Nanobody variants against a Cupriavidus DUF2795 domain-containing protein

Target, the DUF2795 domain-containing protein: MTTRTKQDHGTRSQAGEQGGKSGGGEDTGMPNPIELQRALKGVDYPASRDQLLDKAREAGADASITEALEGIPDREYEDPAQVSEAVAHKR

Starting nanobody, numbered sequentially rather than by an antibody scheme: QVQLQESGGGLVQAGGSLRLSCAASGRTSGIYIMGWFRQAPGKEREFVAAIFTKSGSTNYADSVKGRFTISRDNAKNTVYLQMNSLKPEDTAVYYCAALQQGTGYDSDIYWGQGTQVTVSS

Predicted complex (target, then binder):
Amino acid sequence: MTTRTKQDHGTRSQAGEQGGKSGGGEDTGMPNPIELQRALKGVDYPASRDQLLDKAREAGADASITEALEGIPDREYEDPAQVSEAVAHKR
Amino acid sequence: QVQLQESGGGLVQAGGSLRLSCAASGRTSGIYIMGWFRQAPGKEREFVAAIFTKSGSTNYADSVKGRFTISRDNAKNTVYLQMNSLKPEDTAVYYCAALQQGTGYDSDIYWGQGTQVTVSS
């Protein structure tokens, strides 16, 4: 006894863009690397991830930068280059 | 300190290609990222692409991903931006940039003088 209840909506609900492939893998590459370093200007290194995030928010960095910083490992960073590498390698 | 010299700009039809070059000279030790930015009239300078000089990792703005490729030669003091499938919206002055680790733990940022790219429809 099958119930086809209703409907499968399956219908057209939306043209499902199949594959909306666009940037799926969310290029997890670096956001704008110069804006990252501008947002971190004046950080006292070594610095923790939370200190980097606090500095970026204080500088008014946009979401792409703060989201990238939230994704780096939670540890101390010795200099700006280490931060940029971590942002580029997050994931 | 660091001098950046771009070349390769010009006028090209939509759908065409150009390759930009940027040569770094001077005290280049400590440069850890090189990249490209662009500024169209009336707009702010925006990020295009970057490459890490040590690892070779690359990153792109969404608007150019799949069409532009940044690369670096073995001498590691010159980067290239191959621009394919150009659109009129890519018209801008393109600037090379470099980030160098400074002595006070801030990064120093250097810019080239820019090269014009004009894409006609």

Every structure and binding outcome described here was computed, and none was measured.

Variant 1. The first substitutions were I33V in CDR1 and L99R in CDR3. The binder's Ile33 had only grazed the target's Pro33 and Ser84, while Leu99 had rested against the target's helical residues Ile34 and Gln37. The binder with both changes was predicted to underperform the starting design by a wide margin. It could not be placed reliably on the target. A charged arginine was plausibly ill suited to the nonpolar surface of Ile34, although Val33 may have contributed.

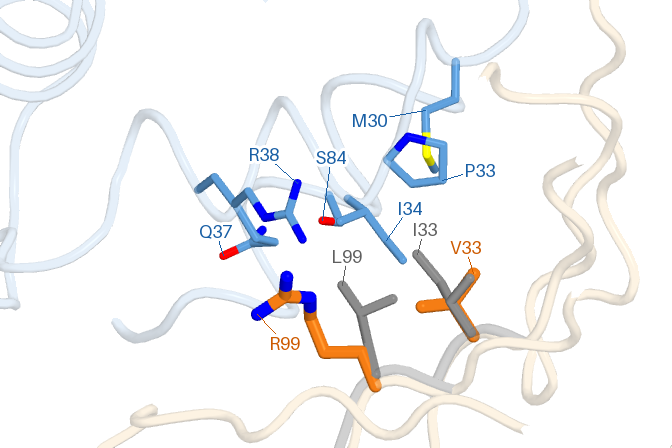
L99R and I33V laid onto the earlier pose near target Pro33, Ile34 and Gln37, with old side chains gray, new ones orange and target residues blue. Dashes in these pictures mark polar contacts in a single prediction; the text goes by what most predictions agree on, which may be fewer bonds.

Variant 2. I33V was next paired with L99V, which shortened the leucine lying against target Ile34 and Gln37. The model indicated a weaker interface than the starting design's. Again no dependable pose emerged. The loss was smaller than in variant 1, which differed only at position 99, suggesting that a small nonpolar residue was less disruptive there than arginine.

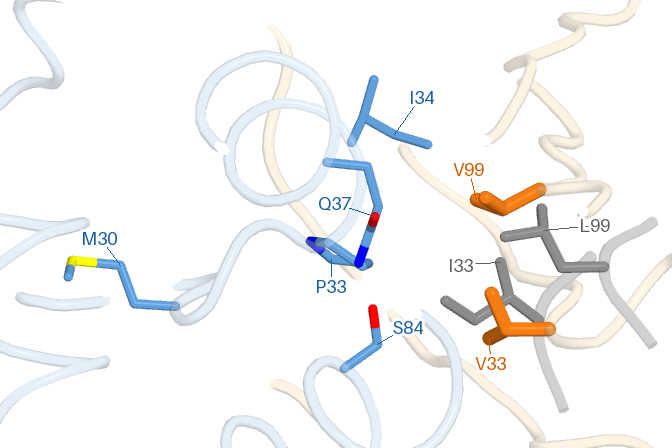
L99V and I33V near target Pro33, Ile34, Gln37 and Ser84.

Variant 3. L99V was combined with S55T in CDR2, where the serine had lightly brushed target Glu85. The result was likely a poorer binder than the starting design, which remained the working design. Its placement was also uncertain. L99V was common to this variant and the last, hinting that valine lacked the reach to cover target Ile34 and Gln37, though it was never tried alone.

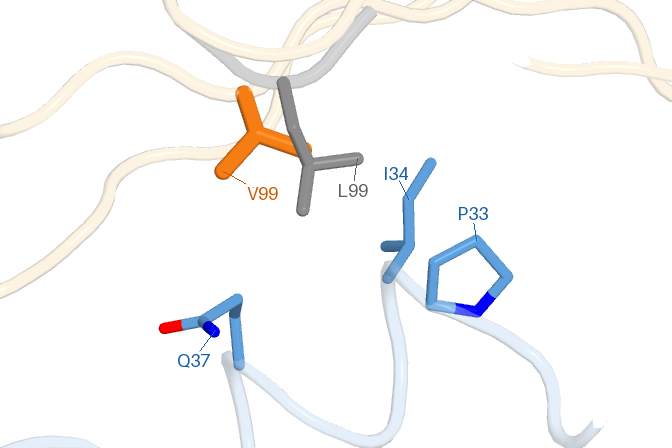
L99V beside target Pro33, Ile34 and Gln37.

Variant 4. K54R and S57N both changed CDR2. Lys54 had made no consistent target contact, and Ser57 had just reached the target's His89. In the predictions, this variant looked like a better binder and became the working design. Arg54 formed a salt bridge with target Asp79 and lay against Ala81, while Asn57 hydrogen-bonded to target Glu85 and leaned on His89. Both new side chains offered more reach and more hydrogen-bond donors, which probably suited this acidic stretch.

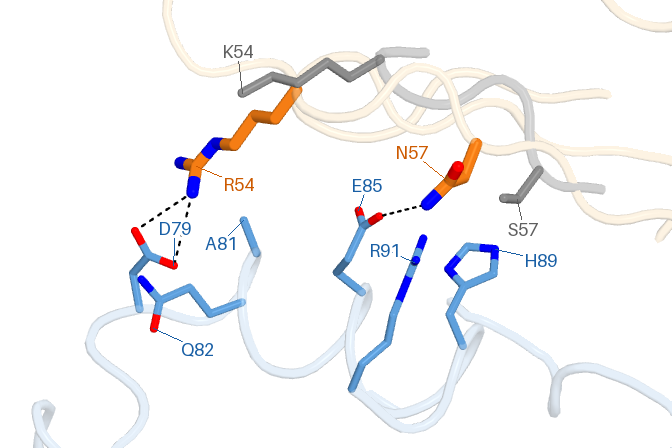
S57N and K54R with target Asp79, Ala81, Glu85 and His89.

Variant 5. F52L replaced a CDR2 ring that had covered target Met30, Ser84, Glu85 and Ala88, and S107V replaced a CDR3 serine next to target Gln37. Carrying both, the binder was predicted to be stronger, and it became the working design. Leu52 kept all four contacts, and Val107 added target Pro80 to Gln37. The backbone of binder Ser55 gained a hydrogen bond to target Glu85, as did binder Gln101 to the backbone of target Ala81. Leucine may have let the loops settle closer, and valine offered the proline a nonpolar partner, but their shares could not be separated.

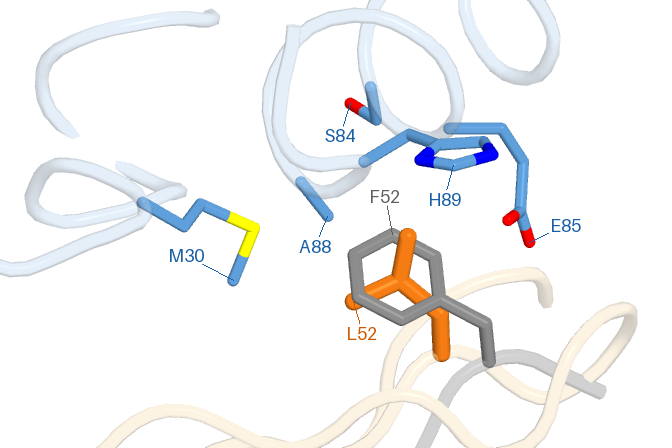
F52L among target Met30, Ser84, Glu85 and Ala88.

Variant 6. N57D and N59H were made in CDR2. In the working design, Asn57 now only skirted target Glu85, Ala88 and His89, and Asn59 rested on target Met30. The binder with this pair was predicted to fall far short of the working design. Asp57 hydrogen-bonded to His89 but sat close to the like-charged Glu85, and His59 touched Met30 and Ala88. The pose moved, and the binder lost its Arg54 salt bridge along with contacts from Tyr32 to target Pro80 and Leu52 to target Ser84. Charge repulsion may have contributed to the displacement.

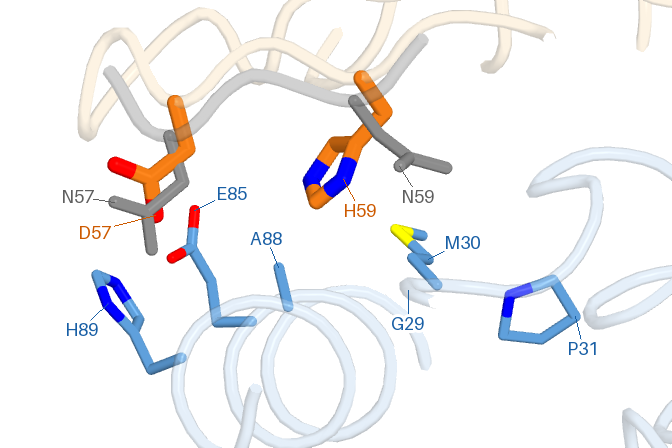
N59H and N57D near target Met30, Glu85, Ala88 and His89.

Variant 7. N59H, at the contact with target Met30, was paired with Y105N in CDR3. Tyr105 had spanned target Tyr45, Asp79 and Pro80. According to the model, the interface weakened. His59 kept its contact with Met30 and hydrogen-bonded to that residue's backbone, and binder Asn57 gained a hydrogen bond to target His89. Asn105 still met Tyr45 and Pro80 but no longer Asp79. The added hydrogen bonds may not have repaid the loss of a broad aromatic face.

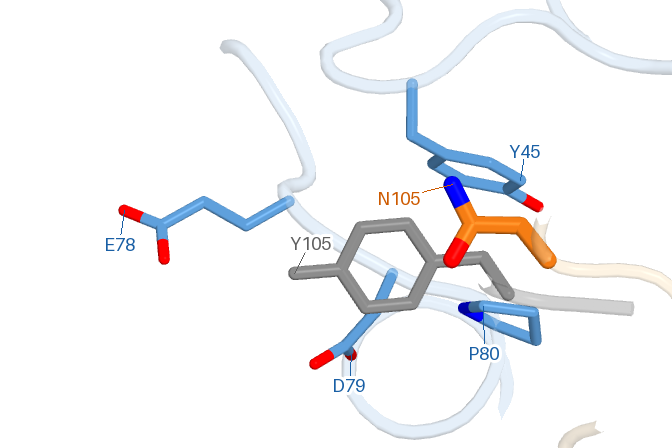
Y105N with target Tyr45, Asp79 and Pro80.

Variant 8. I33Q changed the isoleucine now resting on target Pro33, and V107Y enlarged the valine against target Gln37 and Pro80. The prediction was a much poorer binder than the working design. Gln33 still met Pro33. Tyr107 kept Gln37 but left Pro80, reaching target Lys41 and hydrogen-bonding to the backbone of Arg38. Binder Asp106 paired with Lys41 and binder Phe47 gained target Met30, but the Arg54 salt bridge and Gln101's hydrogen bonds to target Asp79 and Ala81 disappeared. The bulky ring may have drawn the binder away from that polar anchor.

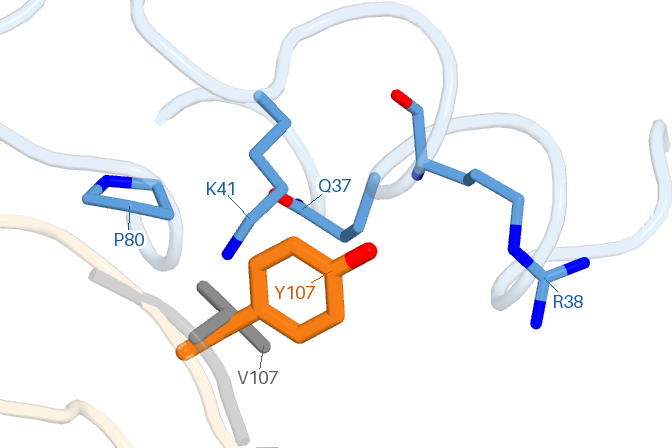
V107Y among target Gln37, Arg38, Lys41 and Pro80.

Variant 9. N57D, at the fringe of target Glu85, Ala88 and His89, was combined with Y105S, which removed the ring over target Tyr45, Asp79 and Pro80. This variant looked like a worse binder in the model. Asp57 lay against His89 and hydrogen-bonded to it. Ser105 hydrogen-bonded to the backbone of target Val43 but kept only Tyr45 of its former neighbors. Binder Arg54 gained a salt bridge to Glu85, while binder Ser55 lost both hydrogen bonds to that glutamate. Reduced coverage at 105 and the rearrangement around Glu85 were both plausible costs.

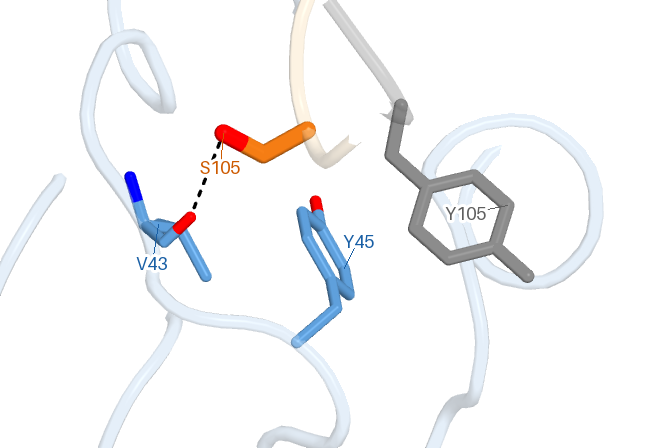
Y105S beside target Val43 and Tyr45, with the old binder laid onto the new pose.

Variant 10. Y32F and I33R altered adjacent CDR1 residues. Tyr32 had hydrogen-bonded to target Gln37 and lain across Pro80, Ala81 and Ser84, and Ile33 had touched target Pro33. Carrying these, the binder was expected to be far weaker than the working design. No reliable complex was obtained, so contacts could not show whether the missing hydroxyl or the long, charged arginine beside the proline mattered more.

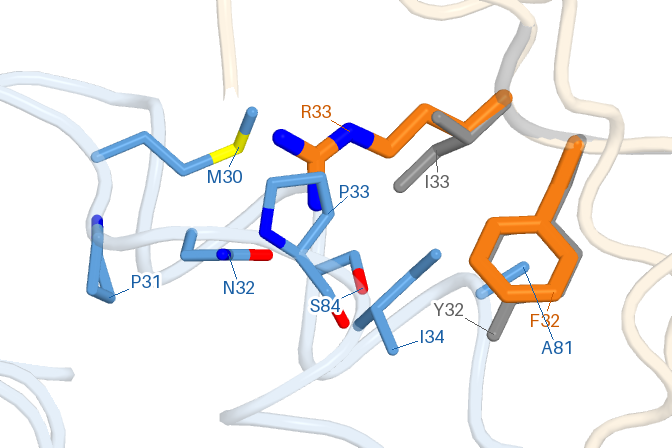
Y32F and I33R laid onto the earlier pose near target Pro33, Ala81 and Ser84.

Variant 11. L52R and S55Y were introduced in CDR2. Leu52 had covered target Met30, Ser84, Glu85 and Ala88, and Ser55 had held Glu85 through both backbone and side chain. The binder with these substitutions was predicted to do much worse than the working design, and it found no settled position. Despite the nearby glutamate, arginine may have fitted poorly against Met30 and Ala88, and tyrosine was probably too long to reproduce serine's close hydrogen bond.

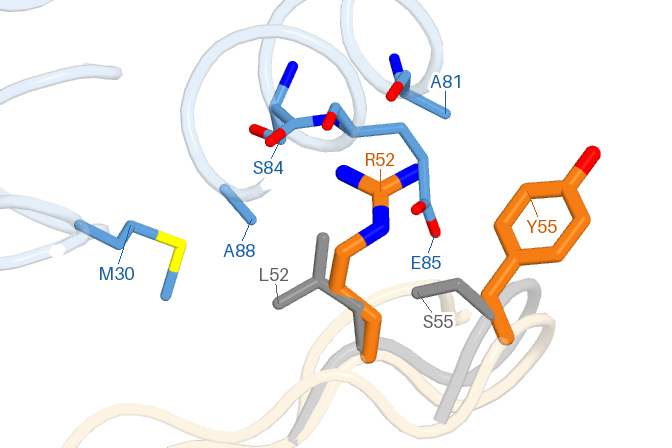
L52R and S55Y laid onto the earlier pose near target Met30, Ser84, Glu85 and Ala88.

Variant 12. Y32K replaced the ring contacting target Gln37, Pro80, Ala81 and Ser84, and N57P replaced the asparagine near target Glu85, Ala88 and His89. The model pointed to a greatly weakened interface, with no trustworthy pose. Lysine would have offered no flat face to Pro80 and Ala81, and proline could have distorted CDR2. Either might explain the result.

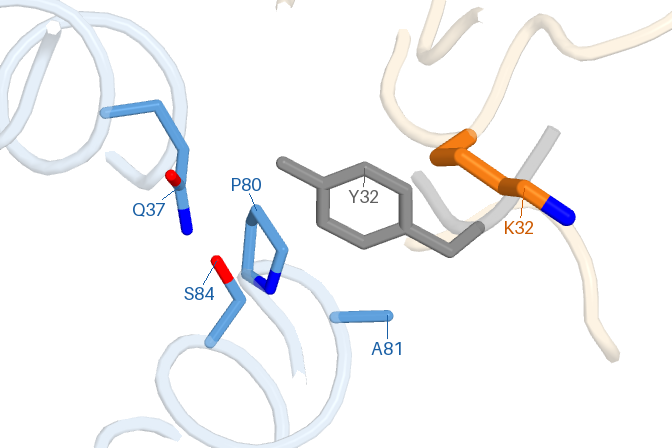
Y32K near target Gln37, Pro80, Ala81 and Ser84.

Variant 13. Y105S and V107S shrank two CDR3 residues that shared target Pro80, the tyrosine also touching Tyr45 and Asp79 and the valine Gln37. The pair gave what was likely a poorer binder in the prediction. Ser105 again met Tyr45 and bonded to the target's Val43 backbone, while Ser107 hardly reached Gln37 or Pro80. Binder Asp106 gained a hydrogen bond to the target's Gly42 backbone, but binder Gln101 lost its bond to target Ala81. Two serines probably left Pro80 too thinly covered.

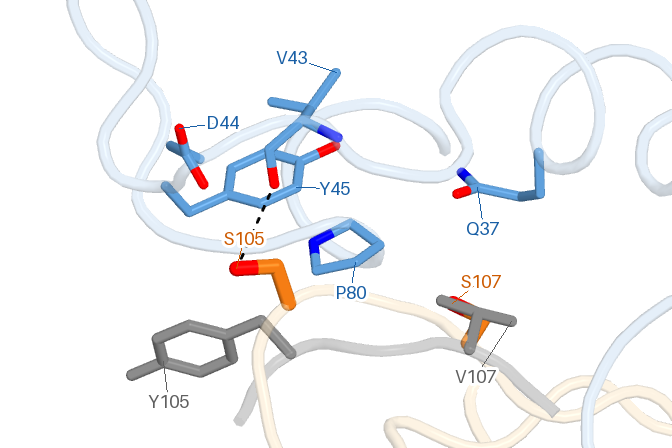
Y105S and V107S near target Gln37, Val43, Tyr45 and Pro80, with the old binder laid onto the new pose.

Variant 14. I33W and L52Y put large rings in place of the isoleucine on target Pro33 and the leucine on target Met30, Ser84, Glu85 and Ala88. The modelled variant looked like a far worse binder. Trp33 stayed on Pro33, and Tyr52 hydrogen-bonded to the Ser84 backbone but gave up Met30. The binder shifted, its Tyr32 leaving target Pro80 and Ser84 and its Phe47 leaving target Pro33. Since phenylalanine had fitted at 52, the tryptophan or the added hydroxyl may have caused crowding.

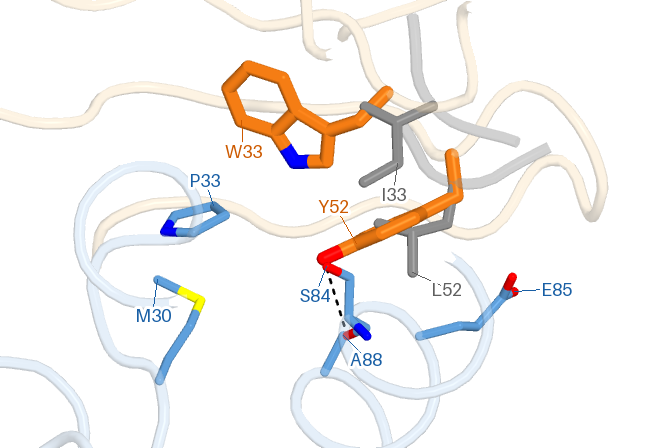
L52Y and I33W with target Met30, Pro33, Ser84, Glu85 and Ala88.

Variant 15. Y32F removed the hydroxyl from the ring that hydrogen-bonded to target Gln37, and I109E replaced a CDR3 isoleucine lying on target Ile34. Carrying both, the binder was probably stronger according to the model, and it became the working design. Phe32 touched target Gln37, Pro80, Ala81 and Ser84, and Glu109 formed a salt bridge with target Arg38. Binder Leu99 traded target Pro33 for Gln37, and the Val107 backbone gained a hydrogen bond to target Lys41. The new charge pair plausibly helped, though it was not isolated. That Phe32 was tolerated here suggested I33R had been the main liability in variant 10.

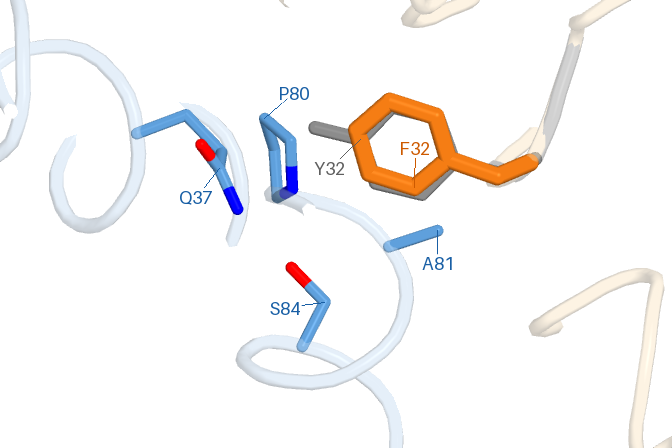
Y32F against target Gln37, Pro80, Ala81 and Ser84.

Variant 16. Q101N and Y105A shortened two CDR3 residues. Gln101 had lain along target Asp79 and Pro80, hydrogen-bonding to Asp79 and the Ala81 backbone, and Tyr105 had covered target Tyr45, Asp79 and Pro80. The binder with both was predicted to underperform the working design. Asn101 and Ala105 made only glancing contacts, and the bond from binder Val107 to target Lys41 vanished. Asparagine kept the amide but apparently lacked the reach, and alanine could not supply a ring's surface.

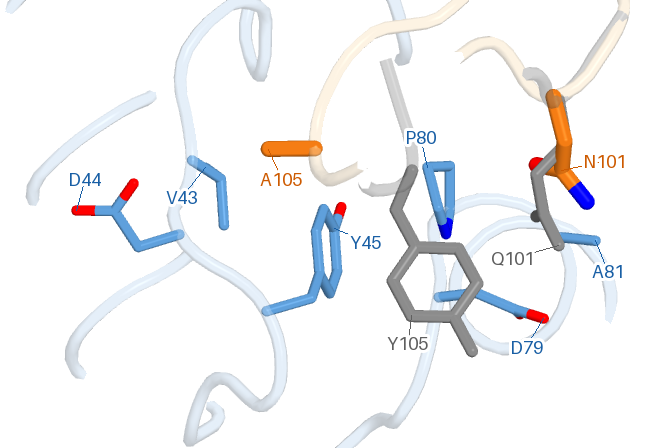
Y105A and Q101N near target Tyr45, Asp79, Pro80 and Ala81, with the old binder laid onto the new pose.

Variant 17. N57S restored the original serine near target Glu85, Ala88 and His89. V107I lengthened the valine that touched target Gln37 and Pro80 and bonded through its backbone to Lys41. The model indicated a weaker interface. Ser57 only brushed His89, and Ile107 retained Pro80 alone. Even one extra carbon may have upset the fit at 107, although the change at 57 could have shared the cost.

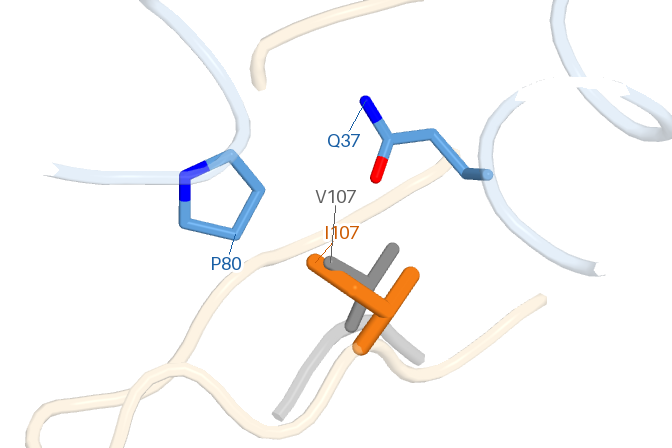
V107I beside target Gln37 and Pro80.

Variant 18. F32I replaced the ring over target Gln37, Pro80, Ala81 and Ser84, and I33R replaced an isoleucine now only grazing target Pro33 and Ser84. The prediction was a much poorer binder, with no reliable placement. This echoed variant 10 and added to the suspicion against arginine at 33, though losing the aromatic face at 32 may also have hurt.

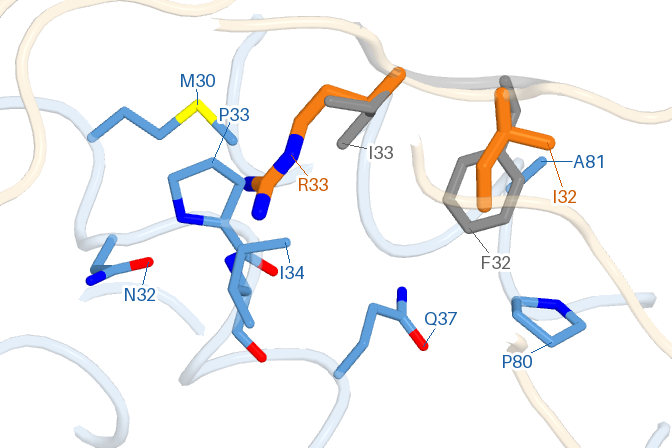
F32I and I33R laid onto the earlier pose near target Pro33, Gln37, Pro80 and Ala81.

Variant 19. R54W and E109Y replaced two charged residues. Arg54 had paired with target Asp79 and touched Ala81, and Glu109 had paired with target Arg38. In the model, this variant looked like a far worse binder. Trp54 lay against target Glu85, and Tyr109 hydrogen-bonded to the Arg38 backbone. The pose changed, bringing binder Ala50 and Leu52 onto target Pro33 but breaking framework contacts from Phe37 to target Asn32 and Phe47 to target Pro33. The two lost salt bridges had probably helped orient the binder.

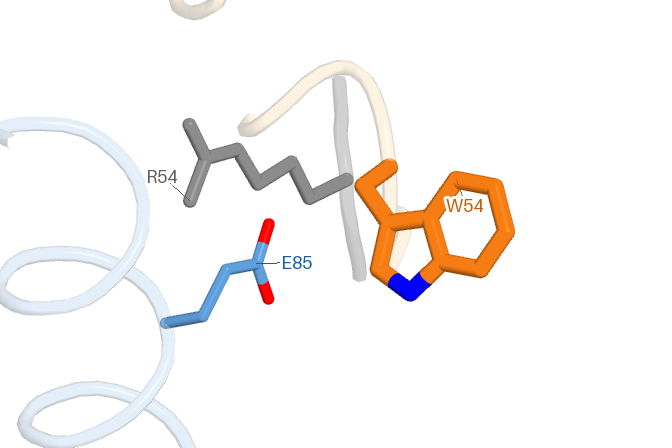
R54W beside target Glu85, with the old binder laid onto the new pose.

The best design was variant 15, carrying Y32F, F52L, K54R, S57N, S107V and I109E. It was predicted to bind far better than the starting nanobody, with a confidently modelled interface.

Final sequence: QVQLQESGGGLVQAGGSLRLSCAASGRTSGIFIMGWFRQAPGKEREFVAAILTRSGNTNYADSVKGRFTISRDNAKNTVYLQMNSLKPEDTAVYYCAALQQGTGYDVDEYWGQGTQVTVSS

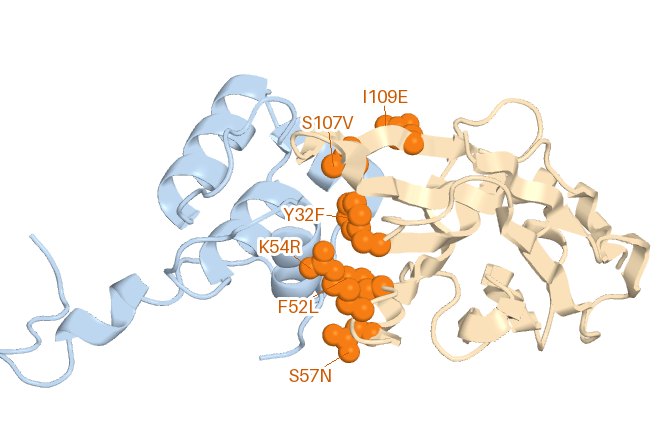
The whole final complex, with the target pale blue, the binder pale orange and the side chains that differ from the start as orange spheres.

Against this target, the predictions favored closely fitted nonpolar side chains over two helical patches. On the first, binder Phe37, Phe47, Leu99 and Trp111 covered target Asn32, Pro33, Ile34 and Gln37. Around target Pro80, the preference was for aromatic rings at binder positions 32 and 105 and a compact valine at 107, with leucine at 52 farther along that helix against Ser84, Glu85 and Ala88.

The favored polar residues matched the target's charges: binder Arg54 and Gln101 for target Asp79, Ser55 for target Glu85, and Glu109 for target Arg38. Neutral asparagines were retained at binder positions 57 and 59.

The predictions argued against shrinking binder Leu99, Gln101 or Tyr105, enlarging Ser55 or Val107, placing an acid at 57, putting positive charges at 32, 33, 52 or 99, and exchanging the salt bridges for aromatic rings. Every variant that replaced binder Ile33 also fared worse, despite that residue's sparse contacts. Because all substitutions were made in pairs, these preferences remained inferences at any single position.